# Shaping a nanobody against a RimJ/RimL acetyltransferase

The target is a RimJ/RimL family protein N-acetyltransferase: MTNTTALLHWRPVPLPEPKTLEGYYICLEPLDAQRQGDDFWITLHGPKADPDLWDFLPYGPFSSREAFNTWLTGHAASTDPLFFAVIDSRSGQAQGLLSLMSIVPEHGSIEIGHVIFGRAMQRTPRATEAVYLLAREAFALGYRRLEWKCDDRNERSRRAAKRFGFSYEGLFRQHRVVKNQSRNTAWFSLLDKEWPECRQAFETWLSPDNFDAHSNQQQRLKVLRMHYRR

The binder starts as this nanobody: QVQLQESGGGLVQAGGSLRLSCAASGSISSGFRLGWYRQAPGKQRELVAVIKGGATRYADSVKGRFTISRDNAKNTVYLQMDSLRPEDTAVYYCNARNVYREDLNYWGQGTQVTVSS

In silico complex, binder last:
Amino acid sequence: MTNTTALLHWRPVPLPEPKTLEGYYICLEPLDAQRQGDDFWITLHGPKADPDLWDFLPYGPFSSREAFNTWLTGHAASTDPLFFAVIDSRSGQAQGLLSLMSIVPEHGSIEIGHVIFGRAMQRTPRATEAVYLLAREAFALGYRRLEWKCDDRNERSRRAAKRFGFSYEGLFRQHRVVKNQSRNTAWFSLLDKEWPECRQAFETWLSPDNFDAHSNQQQRLKVLRMHYRR
Amino acid sequence: QVQLQESGGGLVQAGGSLRLSCAASGSISSGFRLGWYRQAPGKQRELVAVIKGGATRYADSVKGRFTISRDNAKNTVYLQMDSLRPEDTAVYYCNARNVYREDLNYWGQGTQVTVSS
């Protein structure tokens, strides 16, 4: 039995464009290998970089700066995935990247993917704000379905999806071959009808007022979502 | 409802200094980006300086000459303008914009700065 809702006046939505998205803690800039490449080499490959960063990605770690620059330049030219650099507002340093991808205007579906956050921004408001800004952009353009997909073994990514308000939809068995291994893909989604309450929760959580003098959150994002549901 | 009130504009000779003040009434708590913009006759309004969580950013044309600062206790933002030039002549507007809520975007009435040669 199919549960359907009529969509009067549905039209394909616009494609996202490479533009700067300003947050409080970060700015998302369109990826630019020349402007940002030195920062990314340091933050994603330097001595303090996260050694596990590349484990569930179909590329990396890169053995040389040249190999990394080639990859970065190619991805900066892409429009699907459309890559954004995460720029720390305080330092101006590029500390991570993520993308809008799997862009289907006819059905209003879009994915956040290729999430590569350097150690400095992990478990900080900067990581949450990066996802919020892309979600806000996607829903502002009129997309109906925002997707999050990850290797089923990627516990960090699965927990992140749930924390951000995505609903688990299922497991695609043997969905991809990645680095010579079979990948089962966990599928998550966040719908336009759910976004208003999620948006309020993100914005309250990201407010500097939600953090004490030791930078500890005062209220958790999930709790705030439950508050705004009603 | 937030109201912004600018002061400190006026006529000054080239090379001189002025300090603009913008006093805010109402709730402009954390999460607001505070800034100064200017509009010369026949031109579009342009960014001069912003302050957000201690980070500052300046237009290239004023970098090194202008300084934005905030006094949280007085709920006031300042623009110190040194080494003024005739091309700095404009109406200067204070702006307070919540980064997440686009509907929370407030402008002052503007204050005239005129730099004579």

Every structure here is computed, and so is every binding outcome; nothing is measured. Numbering runs sequentially along each chain, with no antibody scheme.

Initially, binder Arg33, Lys52 and Arg97 form salt bridges with target Glu22. Binder Val99 rests on target Gly23 and Tyr24, while Ser30 meets target Pro208 and Ala55 meets target Ser89. Binder Tyr100 lies against target Tyr24, Tyr132, Glu203 and Leu206 and hydrogen-bonds to Glu129.

Each candidate changes binder residues in the template, the best design so far, and replaces it only by outperforming it.

## V99T and Y100I

Problem: In CDR3, Val99 touches target Gly23 and Tyr24, and Tyr100 bonds to target Glu129. What's the likely effect of V99T with Y100I?

Solution: A predicted loss in binding. No reliable pose emerges. Isoleucine lacks tyrosine's ring and hydroxyl, a plausible cause, though threonine may contribute.

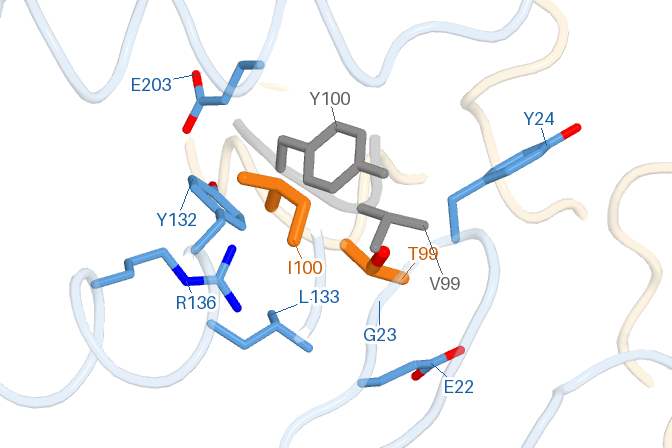
V99T and Y100I are overlaid on the earlier pose near target Tyr24 and Tyr132, with old side chains gray, new ones orange and target residues blue. These views use one predicted model apiece and draw its polar contacts as dashes; the text follows the consensus of the predictions, so the two can differ.

## R33D, V99I and Y100F

Problem: CDR1's Arg33 pairs with target Glu22, while Val99 and Tyr100 flank target Tyr24. Is the R33D, V99I, Y100F candidate worth synthesizing if the goal is higher predicted affinity?

Solution: No, it is predicted to bind far worse. Its placement is uncertain. Aspartate could repel Glu22, and phenylalanine cannot supply the hydroxyl bond to Glu129.

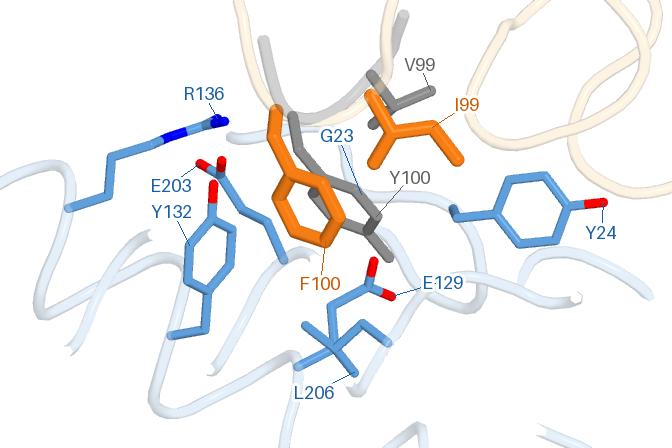
V99I and Y100F are overlaid on the earlier pose near target Tyr24, Glu129 and Tyr132.

## R33V and G53L

Problem: Arg33 bridges to target Glu22, and CDR2's Gly53 grazes target Tyr24 and Arg90. Gain, loss or no change from R33V with G53L?

Solution: A large predicted gain, making this the template. Val33 gives up the salt bridge, but Leu53 nestles against target Tyr24, Tyr25 and Arg90, and Ala55 also reaches Arg90. Leucine plausibly fills space glycine leaves empty, although neither change is tested alone.

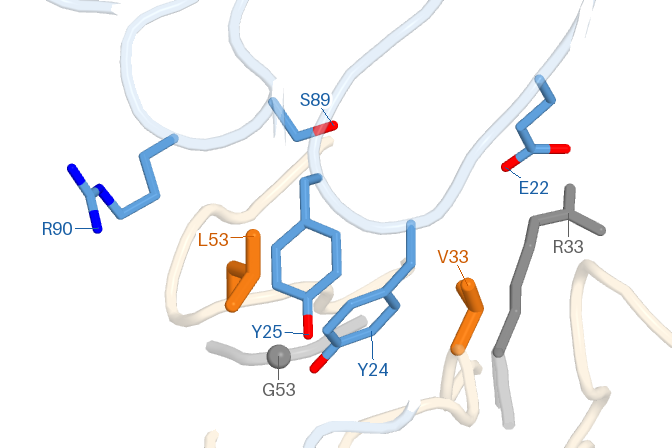
R33V and G53L appear with target Glu22, Tyr24, Tyr25 and Arg90.

## Y100R

Problem: Tyr100 bonds to target Glu129 and contacts Tyr132, Glu203 and Leu206. Which way does predicted affinity move with Y100R?

Solution: Sharply downward, in the prediction, with no dependable pose. Despite the nearby glutamates, this site seems to prefer a large ring to a flexible positive charge.

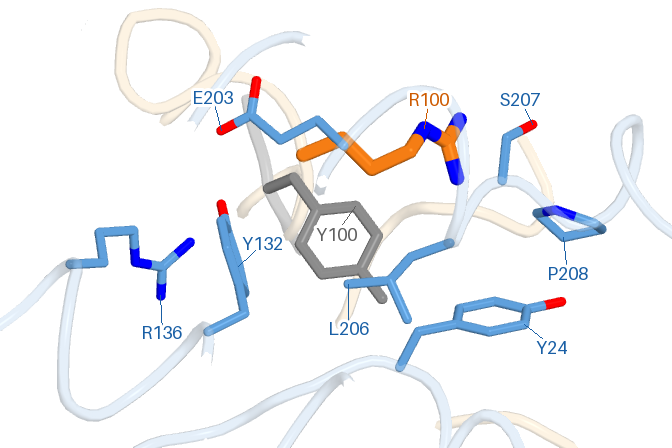
Y100R appears with target Tyr132, Glu203 and Leu206.

## R97S

Problem: CDR3's Arg97 forms a salt bridge with target Glu22. Is R97S expected to retain less affinity than the template?

Solution: Yes, it is predicted to retain less. Ser97 makes no lasting contact, presumably because it is too short and lacks the charge.

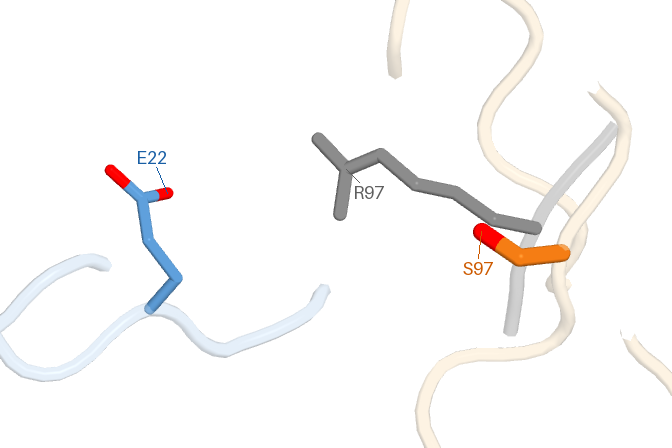
R97S appears with target Glu22.

## R57K

Problem: CDR2's Arg57 has no consistent target contact. Is R57K likely to hurt the interaction?

Solution: No, it is predicted to help, and it becomes the template. Lys57 makes no consistent contact either, so the contacts leave this gain unexplained.

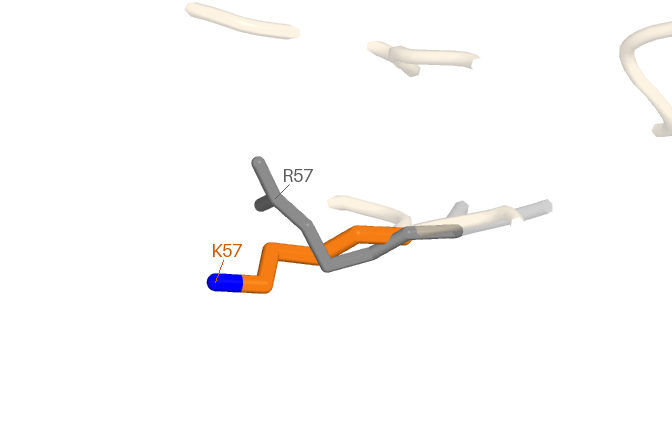
R57K appears with no target residue close enough to draw.

## A55Y and Y100H

Problem: CDR2's Ala55 rests on target Arg90, and Tyr100 spans target Glu129 to Leu206. What's the likely effect of A55Y with Y100H?

Solution: A large loss is predicted. Tyr55 meets target Ser89 instead, while His100 keeps the Glu129 bond and most of the packing. The smaller ring or the added bulk at 55 may be responsible.

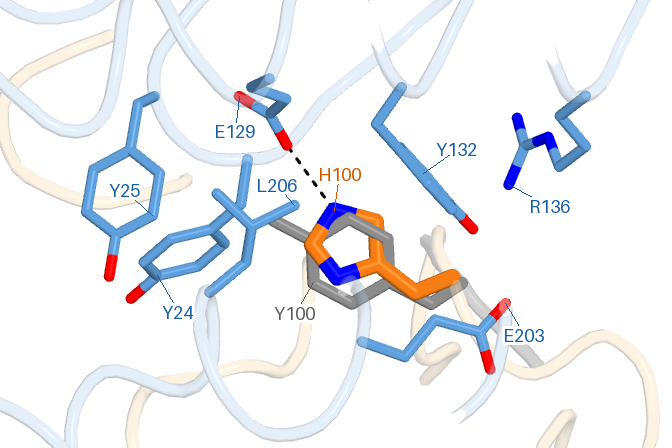
Y100H appears with target Glu129, Tyr132 and Leu206.

## S29W, S30H and L53V

Problem: CDR1's Ser29 and Ser30 hydrogen-bond to target Asp209, and Leu53 touches target Tyr24, Tyr25 and Arg90. Is the S29W, S30H, L53V candidate worth making?

Solution: No, it is expected to bind much worse. Trp29 loses its bond, though His30 keeps one and adds target Ser207. Val53 retains leucine's partners and gains a backbone bond to Arg90. The lost bond or valine's shorter reach could explain the drop.

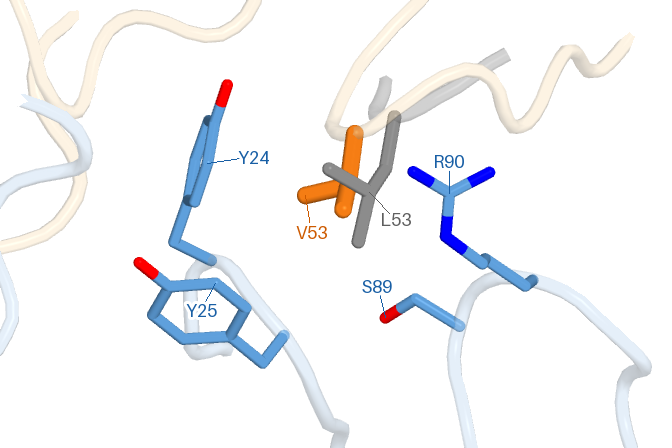
L53V appears with target Tyr24, Tyr25 and Arg90.

## L53A and R97T

Problem: Leu53 covers target Tyr24, Tyr25 and Arg90, while Arg97 pairs with target Glu22. Gain, loss or no change from L53A with R97T?

Solution: A large predicted loss. Ala53 reaches only Tyr24, and both Thr97 and Val99 lose touch with Glu22. Reduced packing and the missing salt bridge probably add up.

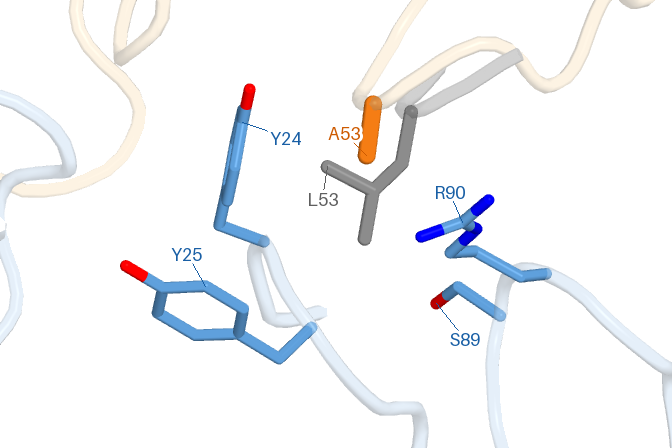
L53A appears with target Tyr24, Tyr25 and Arg90.

## Y100V and R101F

Problem: Tyr100 bonds to target Glu129 beside Tyr132, and Arg101 skims target Glu203. Where does modelled affinity go with Y100V and R101F?

Solution: Steeply downward, by prediction, and the pose is unresolved. Losing the ring at 100 is the likely problem, though Phe101 also removes a positive charge near an acidic surface.

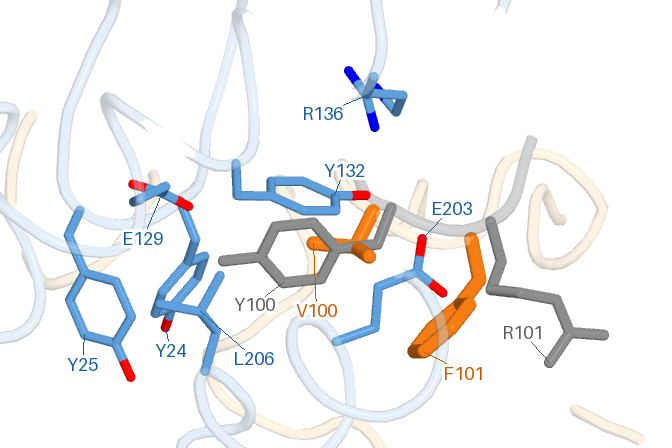
Y100V and R101F are overlaid on the earlier pose near target Glu129, Tyr132 and Glu203.

## S29T, K52T and L53S

Problem: Ser29 bonds to target Asp209. CDR2's Lys52 engages target Glu22, the Gly23 backbone and Tyr24, which Leu53 also touches. Does the S29T, K52T, L53S candidate retain less predicted affinity?

Solution: Yes, far less is predicted, with no trustworthy pose. Small polar residues probably cannot replace lysine's charge or leucine's hydrophobic bulk.

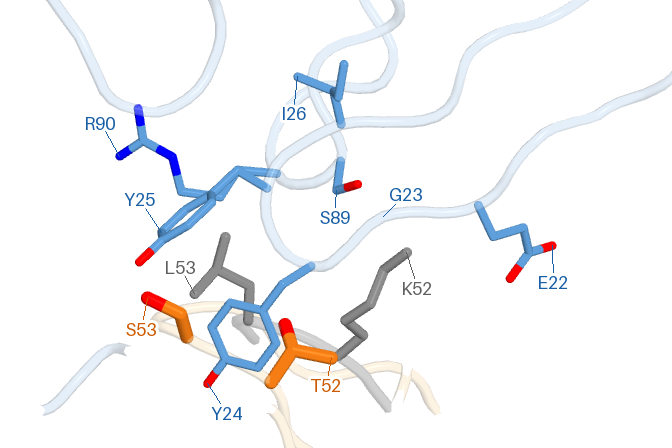
K52T and L53S appear with target Glu22, Gly23, Tyr24 and Tyr25.

## V33K and Y100W

Problem: Val33 only brushes target Glu22, and Tyr100 bonds to target Glu129. Would V33K with Y100W hurt the interaction?

Solution: No, it is predicted to stay about the same, so the template stands. Lys33 bridges to Glu22 as Arg97 lets go, and Ser30 switches from target Asp209 to Ser207. Trp100 keeps the Glu129 bond and packs broadly, suggesting that another large ring with a hydrogen-bond donor can fit.

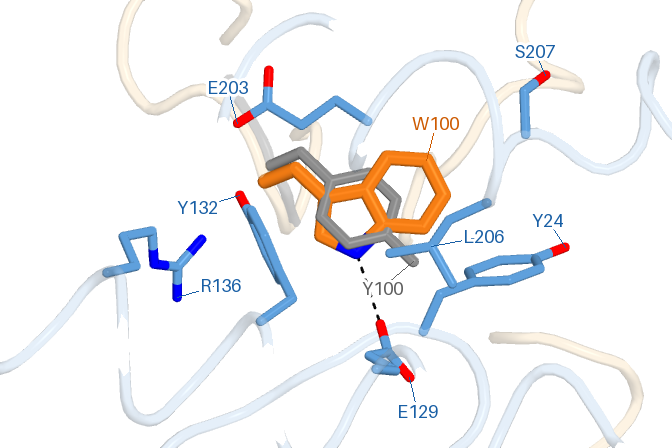
Y100W appears with target Tyr24, Glu129, Tyr132 and Leu206.

## G31E, V33I and Y100F

Problem: CDR1's Gly31 grazes target Tyr24 and Pro208, Val33 brushes target Glu22, and Tyr100 bonds to target Glu129. What's the likely effect of G31E, V33I and Y100F?

Solution: A large loss is expected. Glu31 bonds to target Ser207 but sits near the like-charged Asp209. Ile33 remains peripheral, and Phe100 packs without bonding to Glu129. Repulsion and the missing hydroxyl are both suspects.

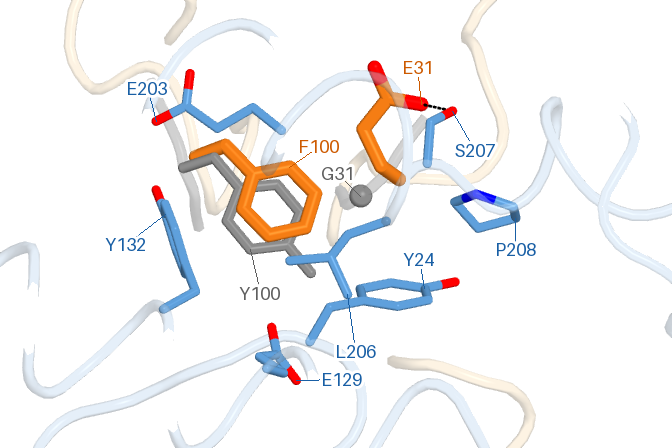
G31E and Y100F appear with target Glu129, Tyr132, Ser207 and Pro208.

## F32Y and L53F

Problem: CDR1's Phe32 scarcely meets target Tyr24, while Leu53 lies against Tyr24, Tyr25 and Arg90. Is F32Y with L53F worth synthesizing?

Solution: No, it is predicted to bind worse. Tyr32 stays marginal, and Phe53 keeps leucine's partners while adding backbone bonds to Tyr24 and Arg90. These contacts do not account for the decline.

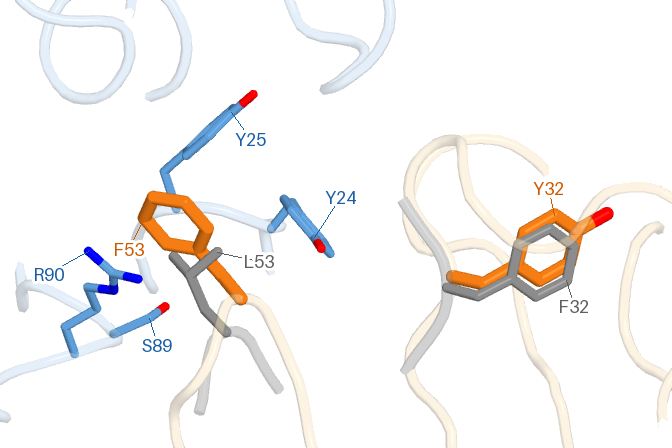
F32Y and L53F appear with target Tyr24, Tyr25 and Arg90.

## N98Y, V99P and R101K

Problem: In CDR3, Asn98 has no stable contact, Val99 touches target Glu22, Gly23 and Tyr24 and makes a backbone bond to Arg136, and Arg101 skims target Glu203. Gain, loss or no change from N98Y, V99P and R101K?

Solution: A predicted gain, and a new template with a shifted pose. Tyr98 lies on target Pro208 and Asp209, bonding to the latter's backbone. Pro99 meets target Tyr24 and Pro208, and Lys101 bridges to Asp209. Together these apparently outweigh losing Ser30's bond to Asp209 and Arg97's bridge to Glu22.

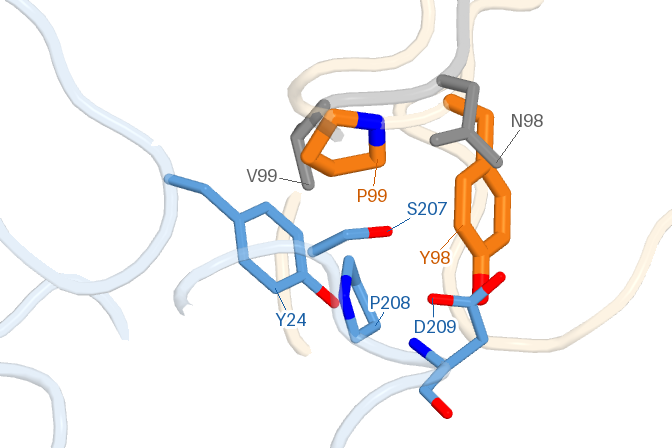
N98Y and V99P appear near target Tyr24, Pro208 and Asp209, with the old binder overlaid on the new pose.

## The resulting design

The best design carries R33V, G53L, R57K, N98Y, V99P and R101K: QVQLQESGGGLVQAGGSLRLSCAASGSISSGFVLGWYRQAPGKQRELVAVIKLGATKYADSVKGRFTISRDNAKNTVYLQMDSLRPEDTAVYYCNARYPYKEDLNYWGQGTQVTVSS

It is predicted to bind far better than the start, through a confidently modelled interface in which Lys57 now reaches target Glu22.

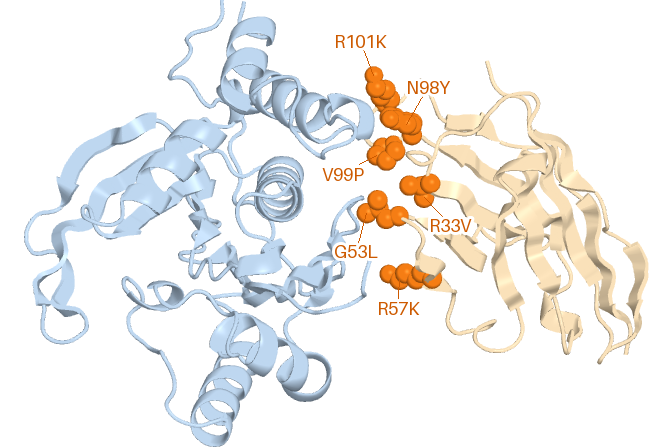
The whole final complex shows the target pale blue, the binder pale orange and the changed side chains as orange spheres.

## What the predictions favor

At binder position 100, the predictions favor a large aromatic that packs against target Tyr132, Glu203 and Leu206 and donates a hydrogen bond to Glu129. Tyrosine serves, and tryptophan appears tolerated. At 53 they favor leucine against target Tyr24 and Tyr25, although every alternative is tested alongside other changes.

Target Glu22 calls for positive partners, finally Lys52 and Lys57; Arg97 helps in the earlier pose, while position 33 can be uncharged. Around target Pro208 and Asp209, the favored combination is Tyr98, Pro99 and Lys101.

The predictions discourage arginine or aliphatic residues at 100, shrinking 52 or 53, and placing acidic side chains near target Glu22 or Asp209.